# A nanobody on the strands of a DUF2807 protein

A glutamate stands out on this target, a long, charged side chain beside strands rich in serine, alanine and glycine. The protein is a DUF2807 domain-containing protein from Flavobacteriales, and the binder is a 113-residue nanobody. All the structures and binding outcomes here are computed, and none has been measured.

The target: MKTFCIITIFSLSLFSCAQETVRGNGNRITENRTINSNFNEVESAGAFDVIINEGPQNGKIKLEGDSNVLDKIEIELEGNTLVLRQKQGYNFFTNPGKVTITFQAKNLRSIGLSGSGTIIAHGTQTVEDFTVALSGSGDIDAKVSARNITSALSGSGNINLEGNSTTFKAGISGSGDIGGYDLKTKNADIGISGSGNVKITANGDLTGAIGGSGDIYYKGNPSKVNVTSGGSGDIIDAN

The starting nanobody: EVQLVESGGGVVQPGGSLRLSCVASRISISGHIMAWYRQTPGNQRDWLATILGKDITFYADSVKGRFTVSRDNAKNTVYLQMNSLRPEDTALYYCRDFNHIYWGQGTLVTVSS

In silico complex, binder last:
């Protein structure tokens, strides 16, 4: 049953008219939506420019874009996660602009992006544990003060981080980049599969593995550096 | 529709082991960022482990050394091997696919004598 349905669905999905193209109508509006509960995690799935301003949550989410495109955007709470995504069954084509989604939050513990959009989180997220994940070609910018930061990237996008941590974990599968020298950590644990790069400032143990041609660049004065490379990638003292 | 189905939960004594599975349908999870979380009543989900690509793995401090995340792309499955289980590991366990922002419905693990 599932194998037969998967083959049928796959064939229909590749050549089906099931998805409806939404062409932006050029009628750019500002729309406000209300949510009923607080969140400490944000997930965006789409080509949205997401701006998170530092401030107490007030339940308001501002959307800017073509009116017919905005009608196909879902904003939902799934537990403690604010989820921003396009409605299933639609493809967006907007001209001249993208969708912008703006709201206030502070001390988010997780930021996730799937696709080609952006998330810029203003203010320093001060939490015990922070996770950030990017799947696709988009960009995430965040400032974080945490004991533990875990950062994962699949694809060709960029995760730009500033702030401090005791432990920083970063993994890349693909050709995107994670980090920045303005992220200062004690210990770092880095894995790269592909040609992407990690940049960090580390002052304790720096460990990692590179399975491709990507590089690890570090500043600071790590007490131990233990990075293995099974390919042509290098660990580079960028001081 | 895309589904993630967790299984392998159950009741186990302290010090015991369990292996959780997360099977995906209608998508391939090969190369995806996959993660395990757990949730106790009245609390939000806590991150436990992430697997990226074939073998890039990260663990929360509370489970490092006791839990191992792995994947079998031919079976479209992610695993969580849990050893040296403690009563505080009692929770509902979820897997997650970051590439498509999906959660499973969870599998319950109870550690009690």
């Amino acid at each position: 049953m599932k194998t037969f349905c998967i083959i049928t669905i796959f064939s229909l999905s590749l050549f089906s008219c099931a998805q409806e193209t939404v062409r932006g109508n050029g009628n750019r509006i500002t729309e406000n939506r209300t949510i009923n509960s607080n969140f400490n995690e944000v997930e965006s799935a789409g080509a949205f420019d997401v701006i998170i301003n530092e401030g107490p949550q007030n339940g308001k989410i501002k959307l800017e874009g073509d009116s017919n495109v905005l009608d196909k955007i879902e904003i939902e709470l799934e537990g403690n996660t604010l989820v921003l995504r396009q409605k299933q069954g639609y493809n967006f084509f907007t001209n001249p602009g993208k969708v912008t989604i703006t709201f206030q939050a502070k001390n988010l513990r997780s930021i996730g992006l799937s696709g080609s959009g952006t998330i810029i989180a203003h203010g320093t997220q001060t939490v015990e544990d922070f996770t950030v994940a990017l799947s696709g070609s988009g960009d995430i910018d965040a400032k974080v003060s945490a004991r533990n930061i875990t950062s994962a990237l699949s694809g060709s996008g960029n995760i730009n981080l500033e702030g401090n941590s005791t432990t920083f974990k970063a993994g890349i599968s693909g050709s995107g980049d994670i980090g920045g020298y303005d992220l200062k950590t004690k210990n770092a644990d880095i894995g790269i599969s592909g040609s992407g790069n990690v940049k960090i400032t580390a002052n304790g143990d720096l460990t990692g593995a590179i399975g491709g041609s990507g590089d690890i660049y570090y500043k600071g004065n790590p007490s131990k550096v233990n990075v293995t490379s099974g390919g042509s990638g290098d660990i580079i003292d960028a001081n | 529709e895309v589904q993630l189905v967790e299984s392998g939960g159950g009741v186990v004594q302290p010090g015991g082991s369990l292996r959780l599975s997360c099977v995906a349908s209608r998508i391939s999870i090969s190369g995806h960022i996959m993660a395990w979380y757990r949730q106790t009543p009245g609390n939000q989900r806590d991150w436990l482990a992430t697997i990226l690509g074939k073998d890039i793995t990260f663990y929360a401090d509370s489970v490092k050394g006791r839990f191992t995340v792995s994947r079998d792309n031919a079976k479209n499955t992610v695993y969580l091997q849990m050893n040296s289980l403690r009563p505080e590991d009692t929770a509902l366990y979820y897997c997650r696919d970051f590439n498509h922002i999906y959660w499973g419905q969870g599998t319950l693990v109870t550690v009690s004598s």

Numbering runs sequentially along each chain, with no antibody scheme. That glutamate is the target's E43, and it starts out in a salt bridge with the binder's R96. Each step swaps binder residues in the parent, meaning the best design so far.

## Around the three loops

Step 1 is G53M+N99G+I101L. The binder's G53 grazes target S173, N99 hydrogen-bonds to target S114 and S135, and I101 rests on target E43, S44, A45 and S114. With these swaps in place, the binder is predicted to underperform the parent. M53 reaches target S173 and S193 and L101 keeps isoleucine's partners, but G99 retains only the backbone bond to S114. The binder's L52 also slips off target S154 and S173. Either loss could be the cost.

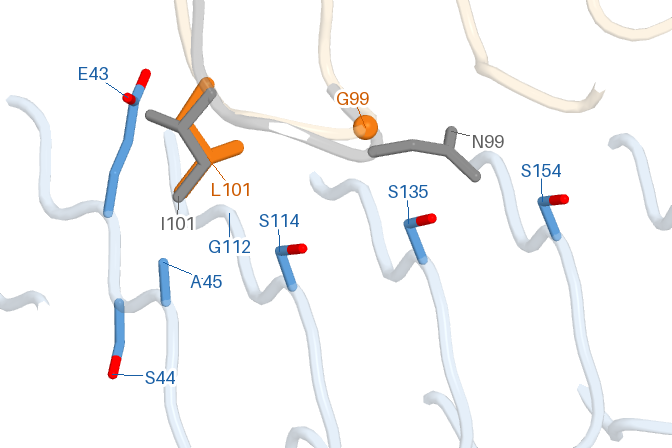
I101L and N99G near target E43, S114 and S135, with old side chains in gray, new ones in orange and target residues in blue. In every panel, a dashed line is a polar contact in that particular model; the text follows the consensus of the predictions, so the two can differ.

Step 2 is I33E+Y59W+Y102L. The binder's I33 lies against target A152, L153 and S154, the backbone of Y59 bonds to target K169, and Y102 brushes target Q88. This variant is expected to associate far less readily than the parent, and no reliable complex emerges. Burying a charge where I33 sat is a plausible cause, though the other swaps may contribute.

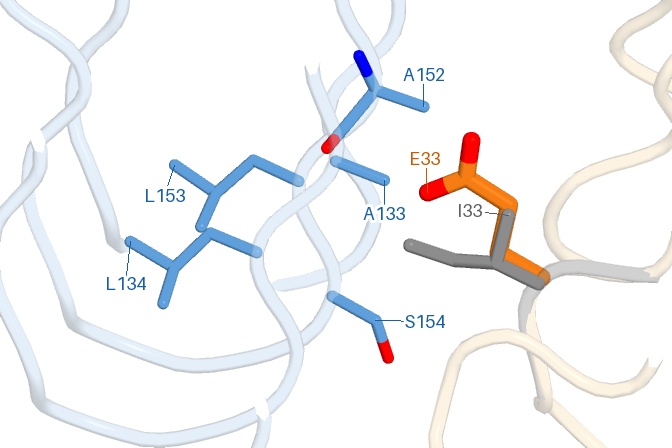
I33E, overlaid on the parent's pose, near target A152, L153 and S154.

Step 3 tries I101V alone, trimming the side chain that covers target E43, S44, A45 and S114. The short version: likely no change in predicted binding. V101 touches target E43 and V83, so this spot seems to accept a smaller hydrophobic residue. The parent stays.

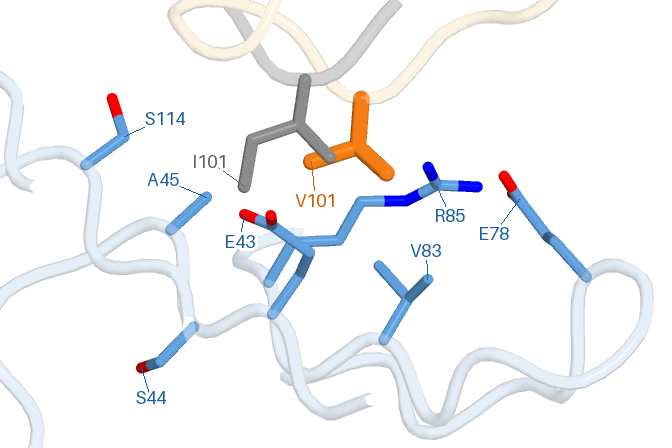
I101V among target E43, A45, V83 and S114.

Step 4 is S28T, at a CDR1 position with no lasting target contact. Next to the parent, the variant is predicted to bind about equally well, and the swap is dropped. T28 finds no partner either. As in step 3, the binder's F58 loses touch with target D189 at no evident cost.

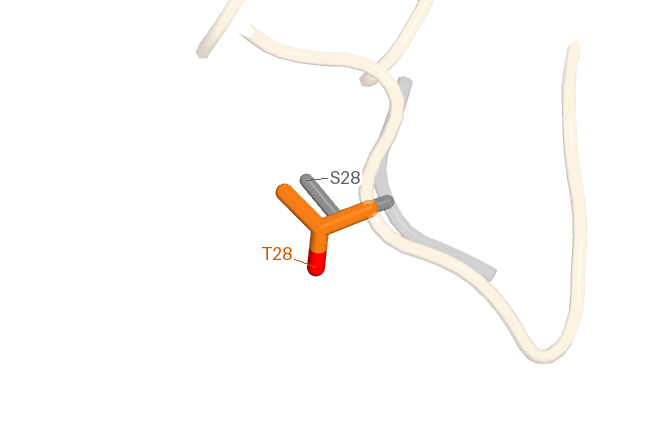
S28T, with no target residue close enough to draw.

## The CDR3 tip and the periphery

Step 5 is G31N+T57K+I101P. The binder's G31 makes a backbone hydrogen bond to target S154, T57 has no regular partner, and I101 still covers the patch around target E43 and A45. Under these swaps, predicted binding is better, and this becomes the parent. N31 keeps the backbone bond, K57 stays free, and P101 touches just E43 and A45, while the binder's Y59 loses its bond to target K169. Proline might stiffen the loop usefully, but the contacts don't explain the gain.

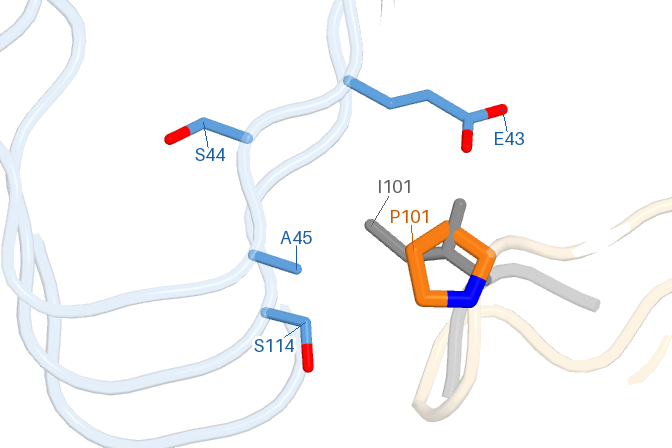
I101P beside target E43, S44, A45 and S114.

Step 6 is S30E+K54A+P101V. Neither S30 nor K54 holds on to the target, while P101 sits on target E43 and A45. Honestly, this mutant looks like an improvement in the model, and it takes over as parent. E30 and A54 remain unengaged. V101 leans on E43 and adds a backbone hydrogen bond to target R85. That bond may help, but valine alone changed little in step 3, so it can't simply take the credit.

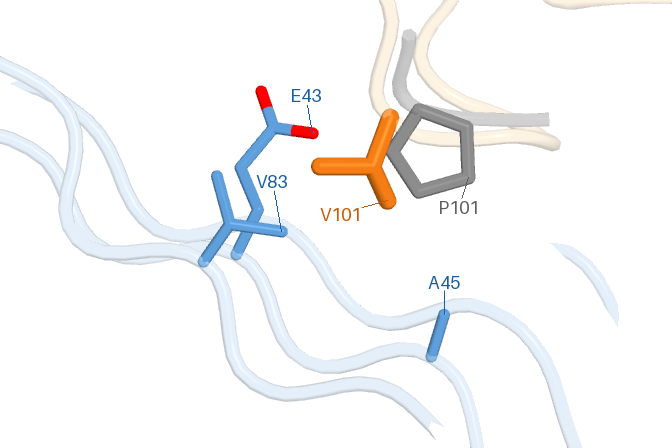
P101V near target E43, A45 and V83.

## CDR2 on the flat face

Step 7 is R26K+I56T+F58T. The binder's R26 has no stable contact, I56 lies on target G191, and F58 spreads over target K169, A170, G171 and D189. With these swaps in place, the binder falls far short of the parent in the prediction, with no dependable pose. Glycines leave the target's backbone exposed for larger side chains to cover, and the threonines probably cover too little.

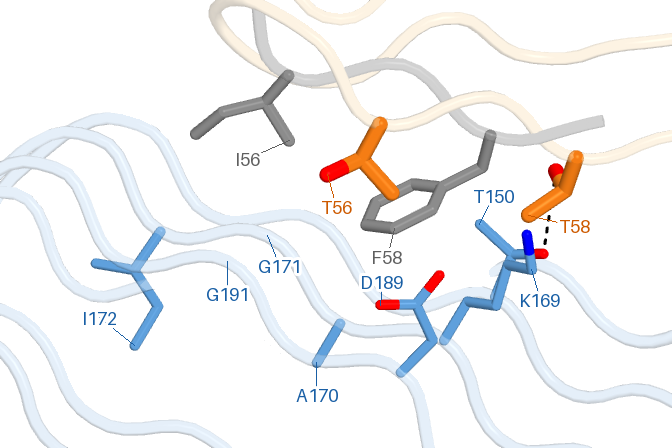
F58T and I56T near target K169, A170, G171 and G191.

Step 8 is L52K+F58Y+Y59Q. The binder's L52 nestles against target S154, G171, I172 and S173, F58 covers the stretch around target A170, and Y59 skims target K169. The variant is expected to associate much less readily than the parent, and the model cannot place it with confidence. Lysine's charge may suit leucine's seat poorly, though this step doesn't isolate it.

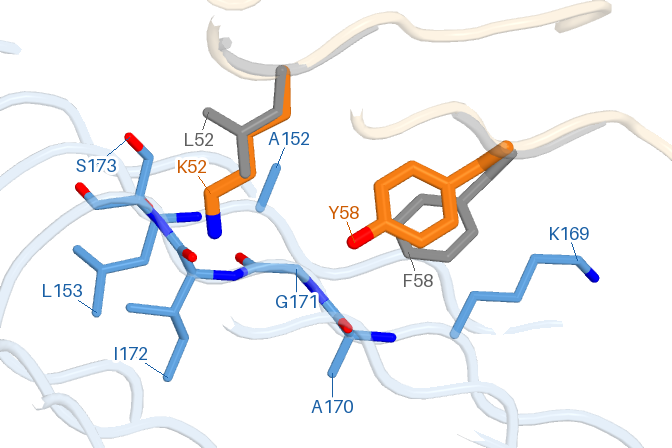
F58Y and L52K, overlaid on the parent's pose, near target A152, K169, G171 and S173.

Step 9 makes L52Y alone, replacing the leucine on target S154, G171, I172 and S173. The short version: predicted binding is far worse. No convincing complex forms. Tyrosine carries no charge, so shape probably matters too: its rigid ring may not fit where leucine does.

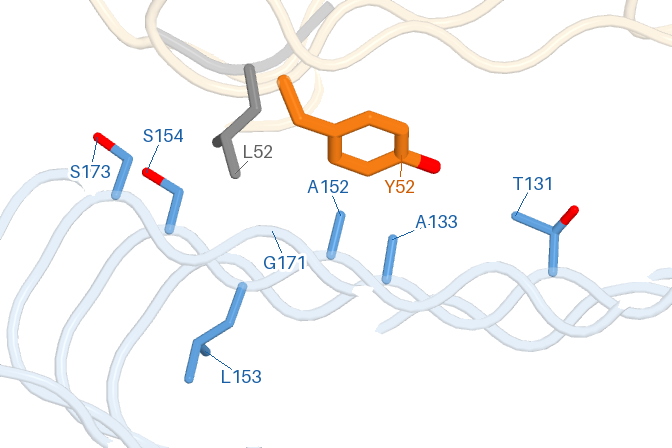
L52Y near target A152, S154, G171 and S173.

Step 10 tries L52E at that same seat over target G171. Next to the parent, this variant is predicted to bind far worse, again without a trustworthy pose. Glutamate is much closer to leucine in size, but it would have to shed water with no positive partner among those target residues. The spot appears to need both a compact shape and a nonpolar surface.

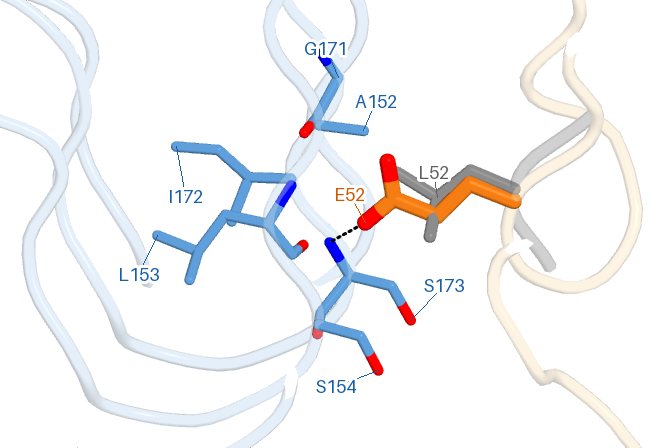
L52E near target S154, G171, I172 and S173.

## CDR3 and the acidic patch

Step 11 is H32N+F98Y+V101I. The binder's H32 has no consistent contact, F98 rests on target A133, and V101 touches target E43 and bonds to R85. Under these swaps, computed binding is essentially unaffected, so the parent stays. N32 is unengaged, Y98 keeps A133, and I101 trades the R85 bond for contact with target S44 and A45. The salt bridge from binder D61 to target R147 also goes. Similar side chains seem able to fill these CDR3 roles.

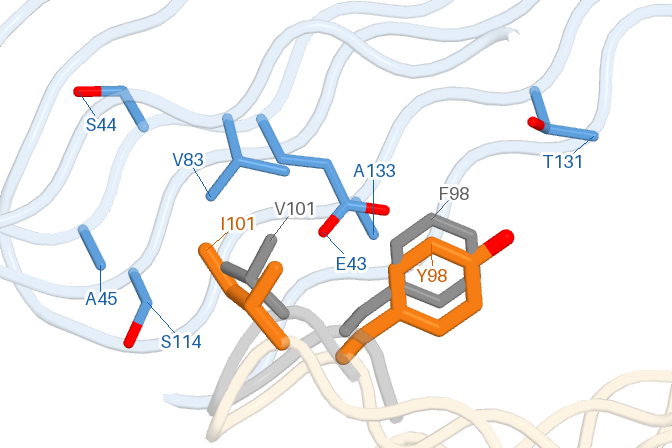
V101I and F98Y near target E43, A45 and A133.

Step 12 is R96V, replacing an arginine that forms salt bridges with target E41 and E43. Honestly, the modelled mutant looks like a big step backward. V96 makes no lasting contact. Small gains in CDR2, including binder L52 against target A152, fail to compensate. Since this swap comes alone, it is good evidence that the acidic pair wants a long, positive side chain.

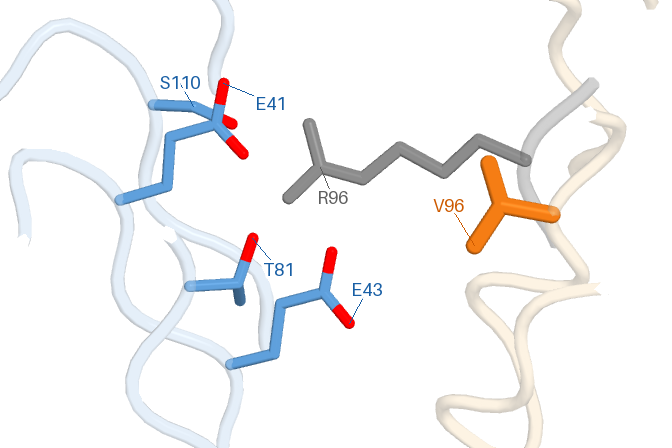
R96V near target E41, E43, T81 and S110.

## Across CDR2 and CDR3

Step 13 is L52D+D97N+Y102W. The binder's L52 occupies its seat around target G171, D97 has no steady partner, and Y102 now hydrogen-bonds to target Q88. With these swaps in place, the binder is predicted to trail the parent badly, and no credible pose appears. Given step 10, aspartate at 52 could be enough to explain this, which leaves the other swaps hard to judge.

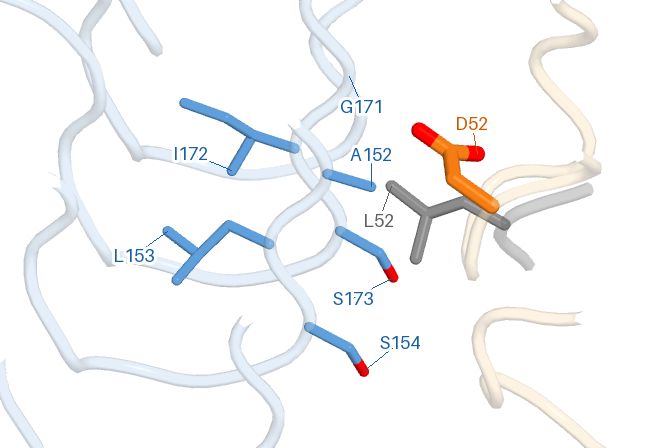
L52D near target S154, G171, I172 and S173.

Step 14 is A54P+N99D+V101I. The binder's A54 is free, N99 bonds to target S114 and S135, and V101 meets target E43 and R85. This variant is expected to associate about as readily as the parent, which is kept. P54 just reaches target S193, and I101 returns to its original patch. D99 preserves asparagine's bonds, plausibly because it has nearly the same shape. The binder's R96 loses target E41 but keeps E43, and Y102 lets go of target Q88.

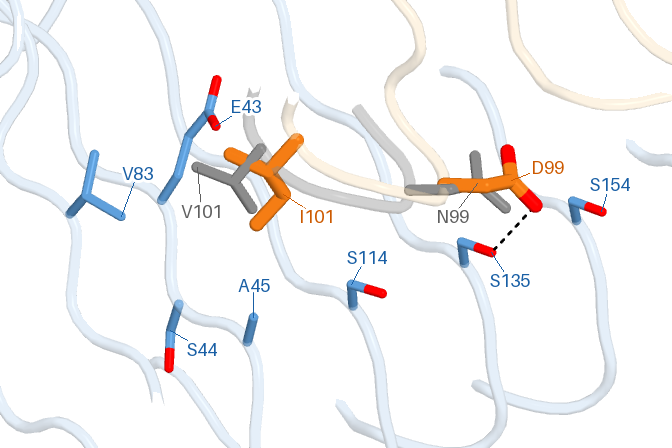
V101I and N99D near target E43, S114 and S135.

Step 15 is I56T+Y59G+R96S. The binder's I56 covers target G191, Y59 lightly touches target K169, and R96 pairs with target E41 and E43. The short version: predicted binding is much weaker. The nanobody shifts position, S96 has no partner, and T56 and G59 only skim the surface. A new salt bridge from binder D61 to target K169 doesn't rescue it. Losing the arginine is the likeliest cause, in line with step 12.

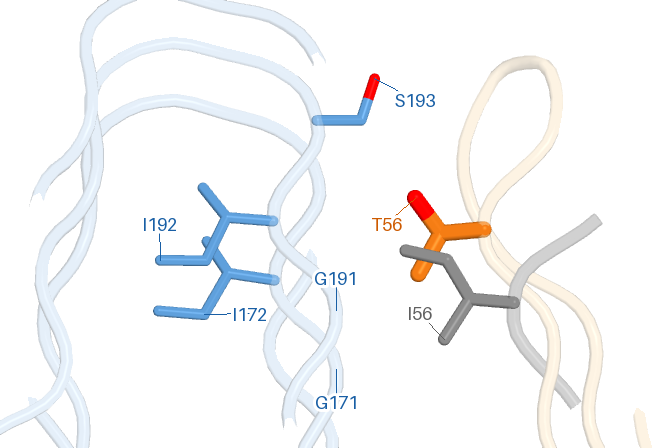
I56T near target G171, G191, I192 and S193.

## CDR1

Step 16 is H32D, at a position with no persistent target contact. Next to the parent, the variant is predicted to bind better, and it is carried forward. D32 has no steady partner either, and the binder's Q44 loses contact with target R109. The gain belongs to this swap, but the contacts don't say why.

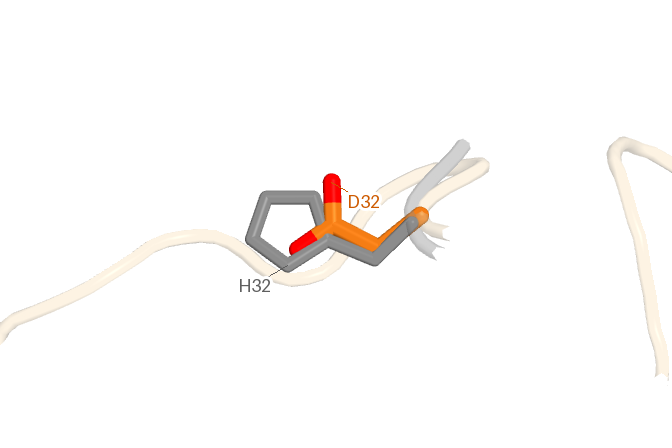
H32D, with no target residue near enough to show.

## What this target wants

The best design carries S30E+G31N+H32D+K54A+T57K+I101V. It is predicted to bind far better than the start, with moderate confidence in the modelled interface.

Its sequence: EVQLVESGGGVVQPGGSLRLSCVASRISIENDIMAWYRQTPGNQRDWLATILGADIKFYADSVKGRFTVSRDNAKNTVYLQMNSLRPEDTALYYCRDFNHVYWGQGTLVTVSS

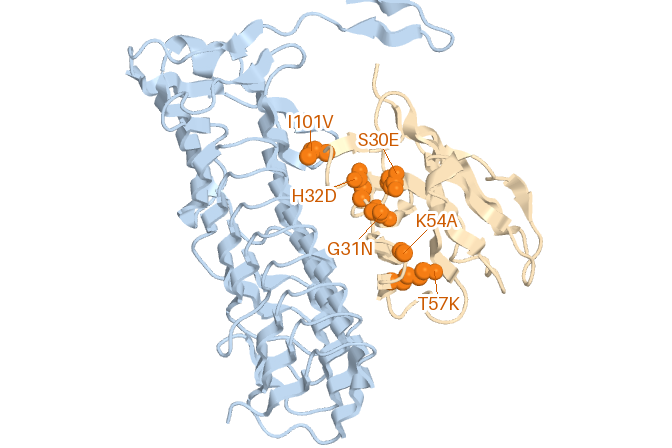
The whole final complex, with the target in pale blue, the binder in pale orange and the changed side chains as orange spheres.

The predictions most clearly favor two binder residues: leucine at 52, against the flat patch around target G171, and arginine at 96, facing target E41 and E43. They also support hydrophobic cover from binder I33, I56 and F58, though those positions were only changed in combination.

Elsewhere CDR3 has some latitude. Position 98 accepts phenylalanine or tyrosine over target A133, and 99 takes asparagine or aspartate for bonding to target S114 and S135. Position 101 suits a modest nonpolar residue beside target E43. The gains all involve swaps at the periphery, so such positions are worth exploring, with aspartate at 32 the only one shown to help by itself.

The predictions argue against a charge or a bulky ring at binder position 52, a short neutral residue at 96, and, less certainly, trading the hydrophobic residues that cover the strands for polar ones.